Nanobody variants against a RusA family endodeoxyribonuclease

The target is a RusA family crossover junction endodeoxyribonuclease from Alphaproteobacteria.

Target sequence: MDRRVTFIIPGAPFAKQRARSGFNKRLGRAITFNAPANEKFEGTVGSIAAGLFSAPLDGPVSVTVEAVFCPAPSWSKKRRAEAMGQPHTQKPDGDNLLKAIKDGLNRIAWSDDAQVSDSRVMKRWGERAETRVTVERIMQ

Starting nanobody, numbered sequentially along the chain: QLQLVESGGGLVQAGGSLRLSCTASGSTALMGWFRQGPGKEREFVAVILTDDGATYYVDSVKGRFTISRDNAKNTLYLQMNSLKSEDTAVYYCAARPSIGSWSQYWGKGTRVTVSS

The two are predicted to dock like this:
């Protein structure tokens, strides 16, 4: 029996940002840490997902991410109309979009990222910015 | 350990309004609302981040529902306007004590019924 969960993260698609360097007062030295924006996005994804997964999936999983970008208000009507539904070919990079989602789902939808045996990320233009996520257990 | 207590559910006519409340027993970094309609899976409704007040909504409620929080009282609100029959559900409060927490805590739910 397949188990498949599809859900939407509202708002502009978010790409994982590089780790930051900072001073850790407890350790008394510089450290590398997750960028604050990453933590907020990942927590939001995790909160939404926690309502949909009662426990992490066992076994191999597939994750599909469809990032929908809304054109800037400054775009002409013609440019906007021509873009709708078309592939998005600008920054941010798809692998960073996928990483942000996977990090938010880690330990919620699955126990360890290693379980994600199949992943896909797609970028397109649309009327409303959002990220559609599908998580599915892979049948053997 | 975090306890969440919802209130404000009830019977309301379509087009009406209702305000849900949820009080948390301790600190939260993120709070939100989910709902489960009859015979349906639980779905996300709205979430608010405690530190900067950022909010996110499922599309079906945008413009009709407003999530807000009173940080001093650890109380979450959901103002529901222009209610429709499809909004009929048990509404659950959810919260995470910190953004990096693995655990999300849930209230027992409050029932909202929207009649035609």
């Amino acid at each position: 029996m397949d188990r498949r969960v599809t859900f939407i993260i509202p708002g502009a698609p978010f790409a994982k940002q590089r780790a930051r360097s900072g001073f850790n007062k407890r350790l008394g030295r510089a450290i590398t840490f997750n960028a604050p924006a990453n933590e907020k996005f990942e927590g939001t994804v995790g909160s939404i997902a926690a309502g949909l997964f009662s426990a992490p999936l066992d076994g191999p999983v597939s994750v599909t991410v469809e990032a929908v970008f809304c054109p800037a208000p400054s775009w002409s009507k013609k440019r906007r109309a021509e873009a709708m539904g078309q592939p998005h070919t600008q920054k941010p990079d798809g692998d960073n979009l996928l990483k942000a989602i996977k990090d938010g789902l880690n330990r919620i939808a699955w126990s360890d990222d290693a379980q994600v045996s199949d992943s896909r990320v797609m970028k397109r233009w649309g009327e409303r910015a959002e990220t559609r996520v599908t998580v599915e257990r892979i049948m053997q | 350990q975090l306890q969440l207590v919802e209130s404000g559910g009830g019977l309301v006519q379509a087009g009406g309004s209702l305000r849900l409340s949820c009080t948390a027993s301790g600190s939260t970094a993120l709070m939100g609302w989910f709902r489960q309609g009859p015979g349906k899976e639980r779905e996300f409704v709205a979430v608010i981040l405690t530190d900067d007040g950022a909010t996110y909504y499922v599309d079906s409620v945008k413009g009709r529902f407003t999530i807000s929080r009173d940080n001093a009282k650890n109380t979450l609100y959901l103002q529901m306007n222009s209610l429709k029959s499809e909004d009929t559900a048990v509404y659950y409060c959810a919260a995470r004590p910190s953004i990096g927490s693995w655990s999300q805590y849930w209230g027992k739910g409050t029932r909202v019924t929207v009649s035609s």

All structures and mutation effects here come from computational prediction, and none has been measured.

R96S: predicted binding deteriorates sharply versus the starting nanobody, which is the template until a better design replaces it. Binder Arg96 lies against Gly46 and Ser47 in a target helix. With serine there, the binder has no reliable placement, perhaps because so short a side chain cannot reach that surface.

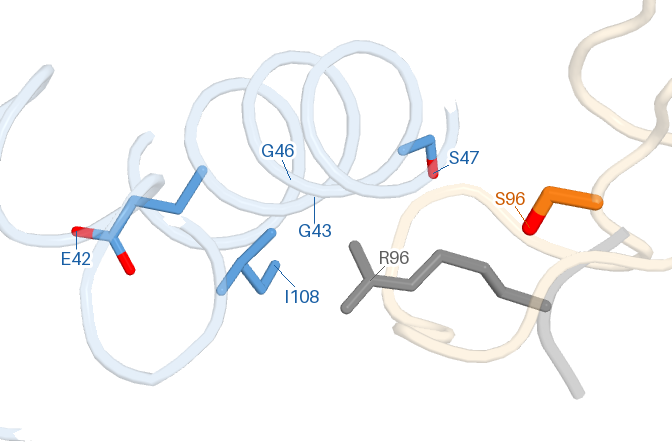
R96S near target Gly46 and Ser47, with the old side chain in gray, the new one in orange and target residues in blue. Only one of the repeated predictions is pictured each time, with dashes for its possible hydrogen bonds; a bond that most other predictions lack is treated as absent in the text.

Computationally, the design carrying L30T binds far less favorably than the template. Binder Leu30 rests on target Ser47, and the threonine variant yields no trustworthy complex. A smaller, more polar side chain probably covers this part of the helix less well.

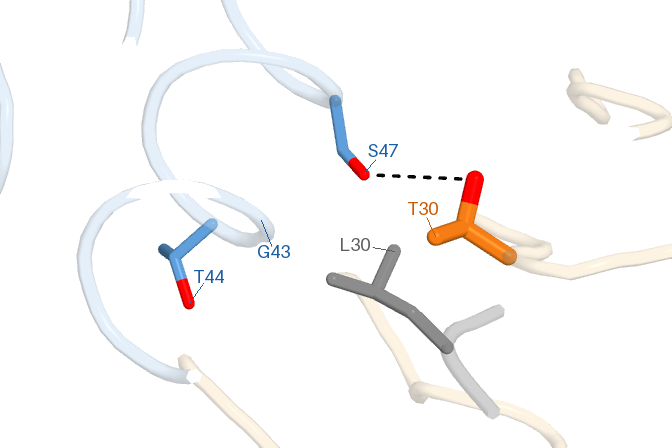
L30T beside target Gly43, Thr44 and Ser47.

Carrying R96N, the binder is predicted to bind much worse than the template. Its position on the target becomes uncertain. Asparagine can form hydrogen bonds, but like serine it lacks the length and charge of arginine, either of which may matter beside target Gly46 and Ser47.

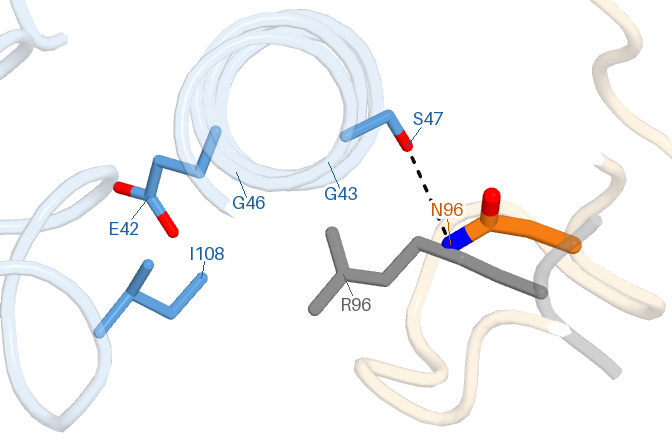
R96N with target Glu42, Gly43, Gly46, Ser47 and Ile108.

Following Y56D, the modelled complex is less stable than the template's. The ring of binder Tyr56 meets target Pro10 and Thr44, whereas the aspartate design has no dependable binding mode. A small charged group is probably a poor substitute for a broad ring against proline.

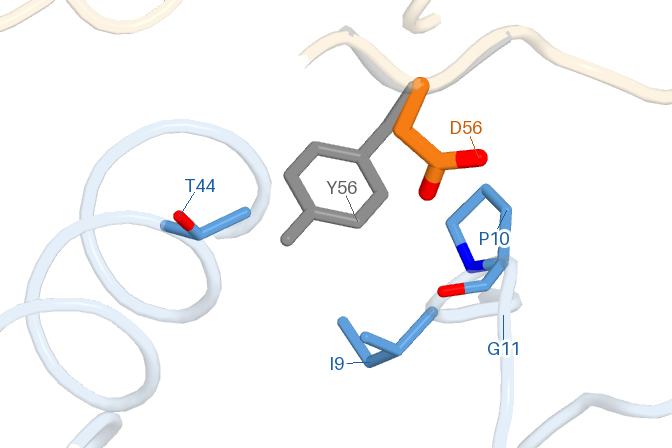
Y56D laid onto the template's pose, near target Pro10 and Thr44.

Think of Q104N as a large downgrade to predicted binding. Binder Gln104 hydrogen bonds to the backbone and side chain of target Ser47 and fits against Ser47 and Ala50. Asparagine keeps the amide but is one carbon shorter, and the design no longer docks convincingly, which suggests that the amide's reach matters.

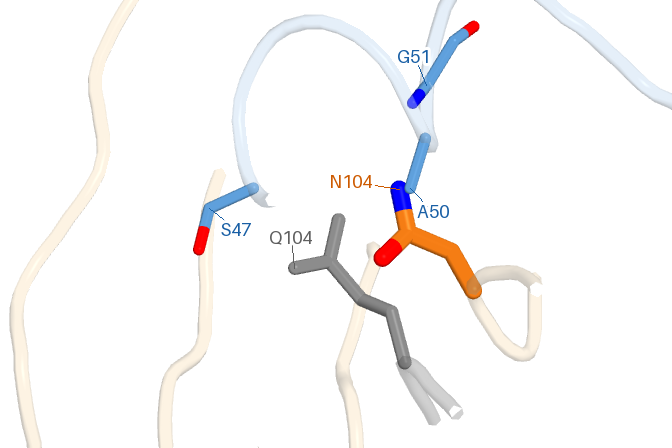
Q104N beside target Ser47, Ala50 and Gly51.

D51G: computed binding falls far below that of the template. Binder Asp51 forms a salt bridge with target Lys40. Glycine removes the charge and may also loosen the loop, though the variant's structure is too uncertain to separate these effects.

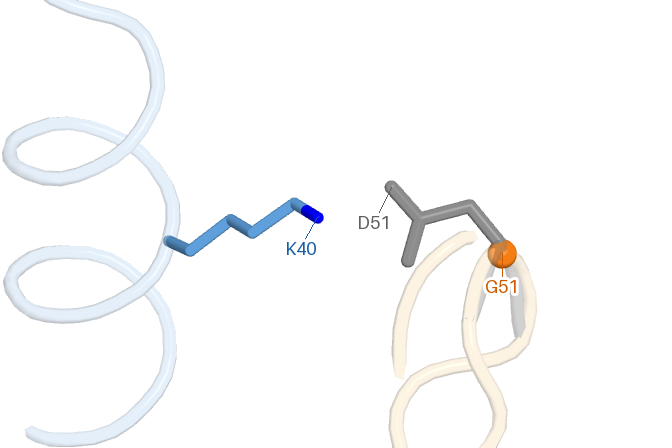
D51G superimposed on the template's pose, with target Lys40.

In the prediction, the D52A design compares very unfavorably with the template. Binder Asp52 also pairs with target Lys40, and with alanine no clear arrangement emerges. Neither aspartate seems able to cover for the loss of its neighbor.

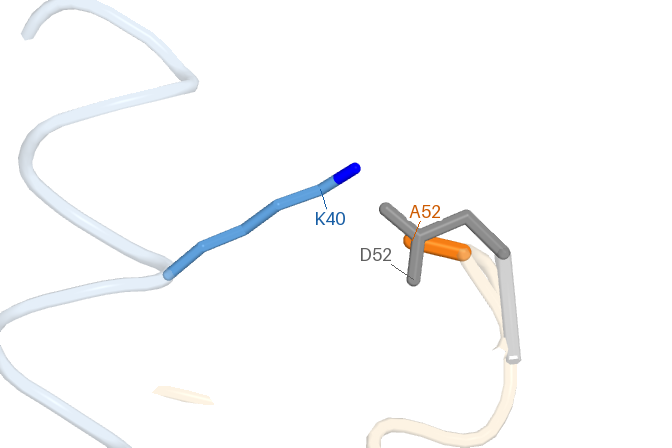
D52A laid onto the template's pose, with target Lys40.

With R96Y, the binder is expected to bind worse than the template. The setback is smaller than with serine or asparagine, although the docking is again doubtful. Tyrosine's bulk may partly replace arginine's contact with target Gly46 and Ser47, without supplying its flexibility or charge.

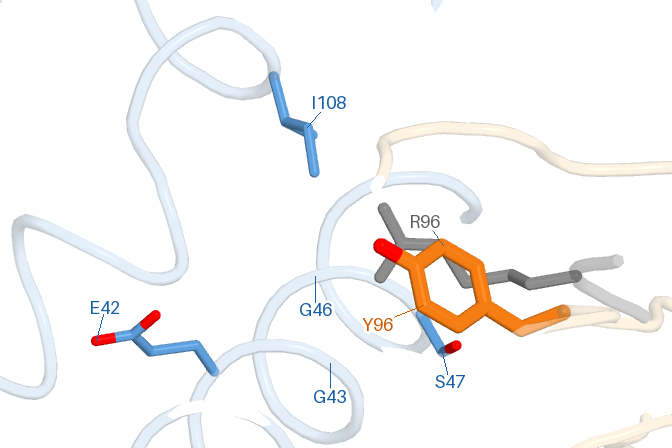
R96Y among target Glu42, Gly43, Gly46, Ser47 and Ile108.

After I99L, the complex is predicted to be more stable, and this design becomes the template. Binder Leu99 touches target Glu39 and Lys40, just as isoleucine does. Elsewhere, binder Trp102 gains a hydrogen bond to the backbone of target Asn106, binder Lys62 no longer sits near the like charge of target Arg128, and binder Tyr56 loses contact with target Pro10. The different branching may let the whole binder settle more comfortably.

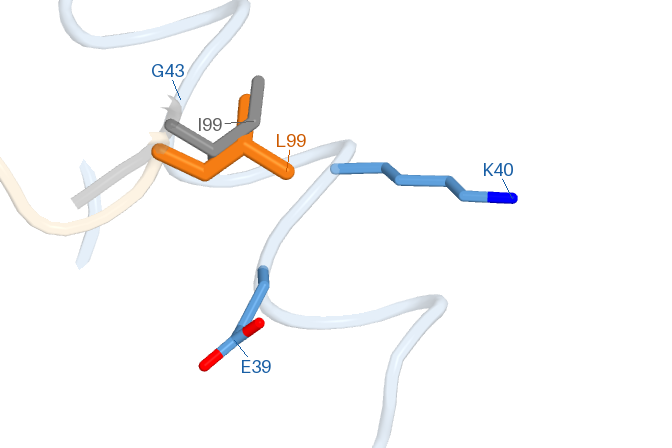
I99L beside target Glu39, Lys40 and Gly43.

Q104W amounts to a major downgrade in modelled binding from the new template. No credible complex is obtained. The rigid indole probably cannot reproduce glutamine's hydrogen bonding to target Ser47, and it may crowd target Ala50.

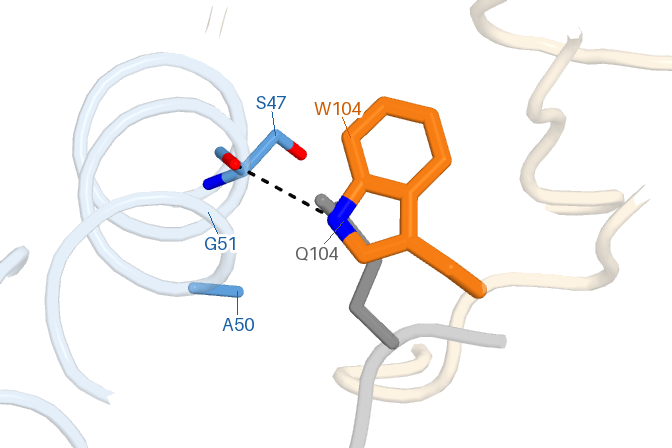
Q104W near target Ser47, Ala50 and Gly51.

W102R: predicted binding improves over the template, and the mutation is carried forward with I99L. Binder Arg102 keeps tryptophan's contact with target Arg107 and Ile108, while its hydrogen bonding moves from the backbone of target Asn106 to that of Asp103 and Gly104. Arginine's guanidinium is a good donor to backbone carbonyls, which may explain why it suits this spot despite the target arginine nearby.

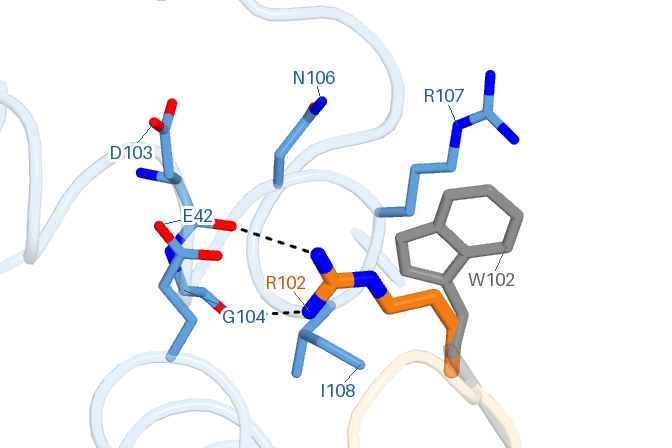
W102R with target Asp103, Gly104, Asn106, Arg107 and Ile108.

Computationally, the binder carrying Q104R fares far worse than the template. Glutamine's contacts with target Ser47 and Ala50 give way to an unresolved interface. Together with asparagine and tryptophan, this points to a site that needs both the size and the neutral amide of glutamine.

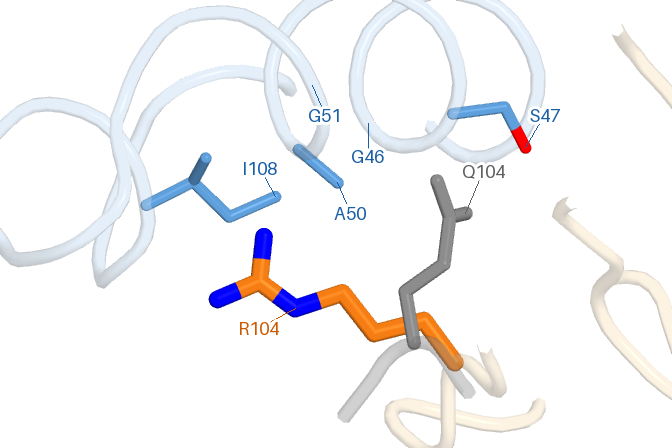
Q104R near target Gly46, Ser47, Ala50 and Gly51.

Carrying P97E, the binder is predicted to bind about as well as the template, which keeps its proline. Neither residue at binder position 97 makes lasting contact with the target, consistent with tolerance of such a different side chain.

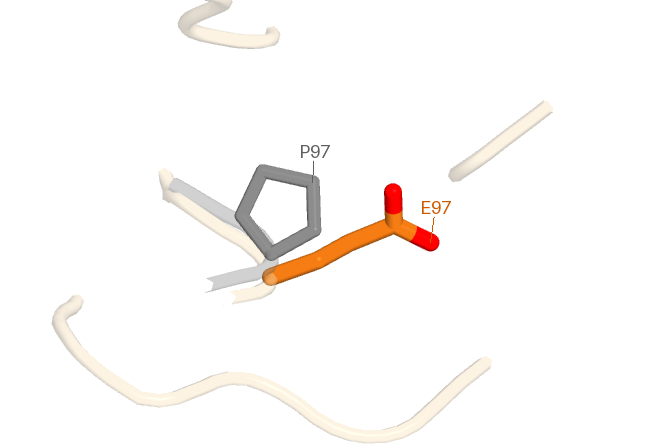
P97E, with no target residue close enough to draw.

Following L30T, now on the I99L+W102R template, the computed complex is less stable. This time a structure can be interpreted: binder Thr30 hydrogen bonds to target Ser47 in place of leucine's packing. Meanwhile the binder loses Phe44's contact with target Pro10, Asp51's salt bridge to target Lys40 and Arg96's hydrogen bond to the backbone of target Gly46. The new polar contact apparently does not repay these losses, and leucine stays.

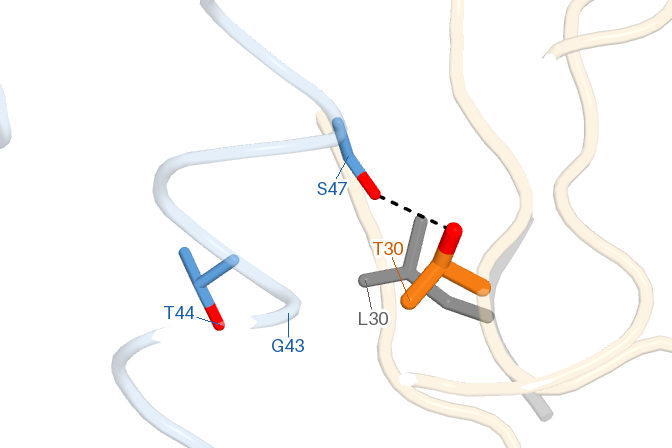
L30T in the I99L+W102R background, near target Gly43, Thr44 and Ser47.

Think of A54T as an upgrade to predicted binding, one that joins I99L+W102R in the template. Neither alanine nor threonine at binder position 54 engages the target consistently, so the contacts do not explain the gain.

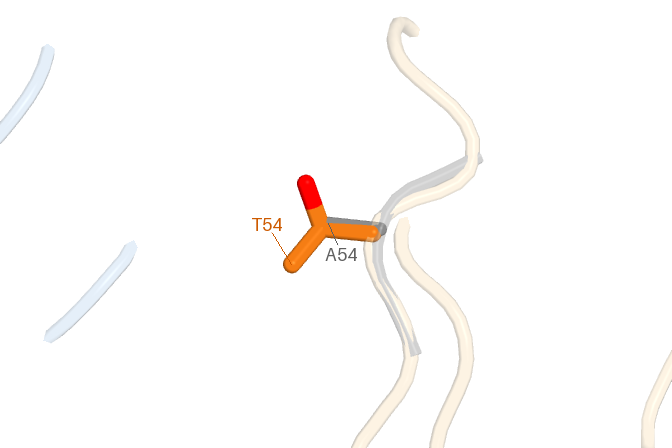
A54T, with no target residue near enough to be shown.

D51W: modelled binding deteriorates steeply versus the template. Binder Trp51 still lies against target Lys40, but the salt bridge is gone. Since glycine and tryptophan both do badly here, the negative charge is probably what counts.

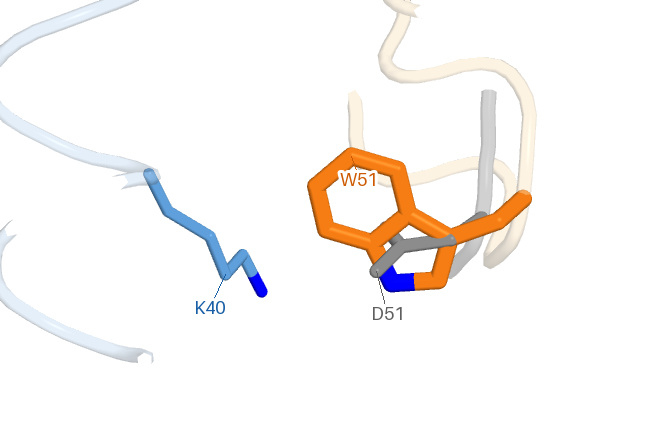
D51W beside target Lys40.

By computation, the Y56E design binds much less favorably than the template. It gives up the ring that covers target Pro10 and Thr44 and cannot be placed with confidence. As with aspartate, an acidic side chain seems ill suited to this patch, and extra length does not rescue it.

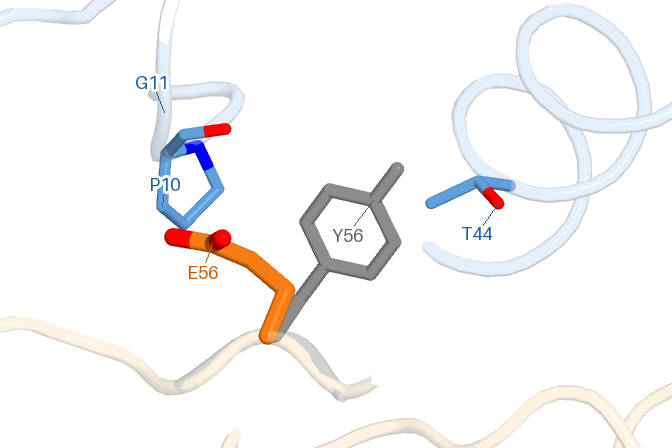
Y56E overlaid on the template's pose, near target Pro10, Gly11 and Thr44.

With L49F, the binder is expected to bind worse than the template, so leucine is retained. Binder Phe49 maintains the contact with target Lys40, and binder Phe34 now reaches target Ser47. However, binder Leu30 comes away from Ser47, and binder Tyr56 from target Thr44. The larger ring may shift the binder along the helix at the expense of established contacts.

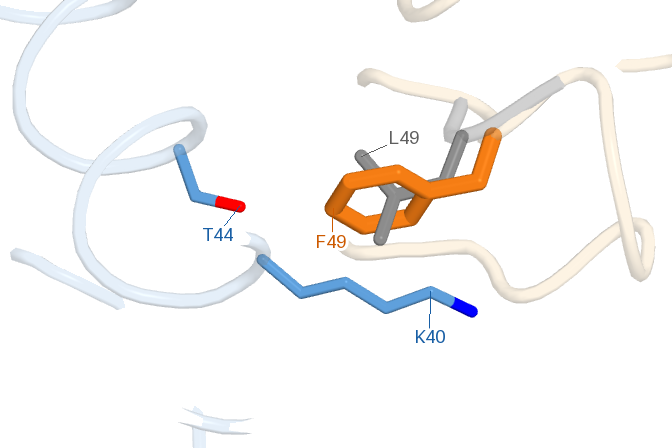
L49F with target Lys40 and Thr44.

The best design overall is A54T+I99L+W102R, which has a confidently modelled interface and is predicted to bind far better than the start.

Final sequence: QLQLVESGGGLVQAGGSLRLSCTASGSTALMGWFRQGPGKEREFVAVILTDDGTTYYVDSVKGRFTISRDNAKNTLYLQMNSLKSEDTAVYYCAARPSLGSRSQYWGKGTRVTVSS

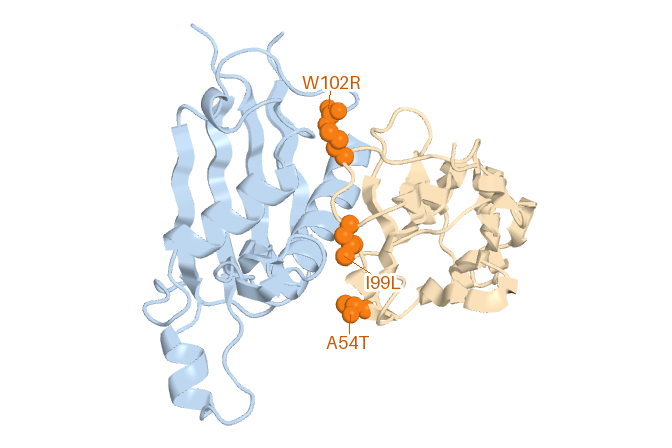
The whole final complex, with the target in pale blue, the binder in pale orange and the side chains of A54T+I99L+W102R as orange spheres.

The predictions favor a binder that closely follows the target's helical surface from Glu39 to Gly51. Around target Lys40, they favor negative charges at both binder positions 51 and 52, with leucine at 49 and 99. Around target Ser47, they favor nonpolar packing from binder Leu30, the long side chain of Arg96 and the precisely placed amide of Gln104. Binder Tyr56 supplies a ring for target Pro10 and Thr44. Binder Phe34, Phe44 and Trp106 cover the area of target Ile48 and Gly51, and binder Asp59 pairs with target Arg128, but no mutation tests these positions.

Beside the target loop at Arg107 and Ile108, arginine is preferred to tryptophan at binder position 102, although its backbone hydrogen bonds do not persist in the final model and may not be the reason. Threonine is preferred to alanine at binder position 54, and position 97 tolerates glutamate. For predicted binding, the changes to avoid are neutralizing Asp51 or Asp52, replacing Arg96 or Gln104, making position 56 acidic, putting threonine at 30 and enlarging Leu49 to phenylalanine.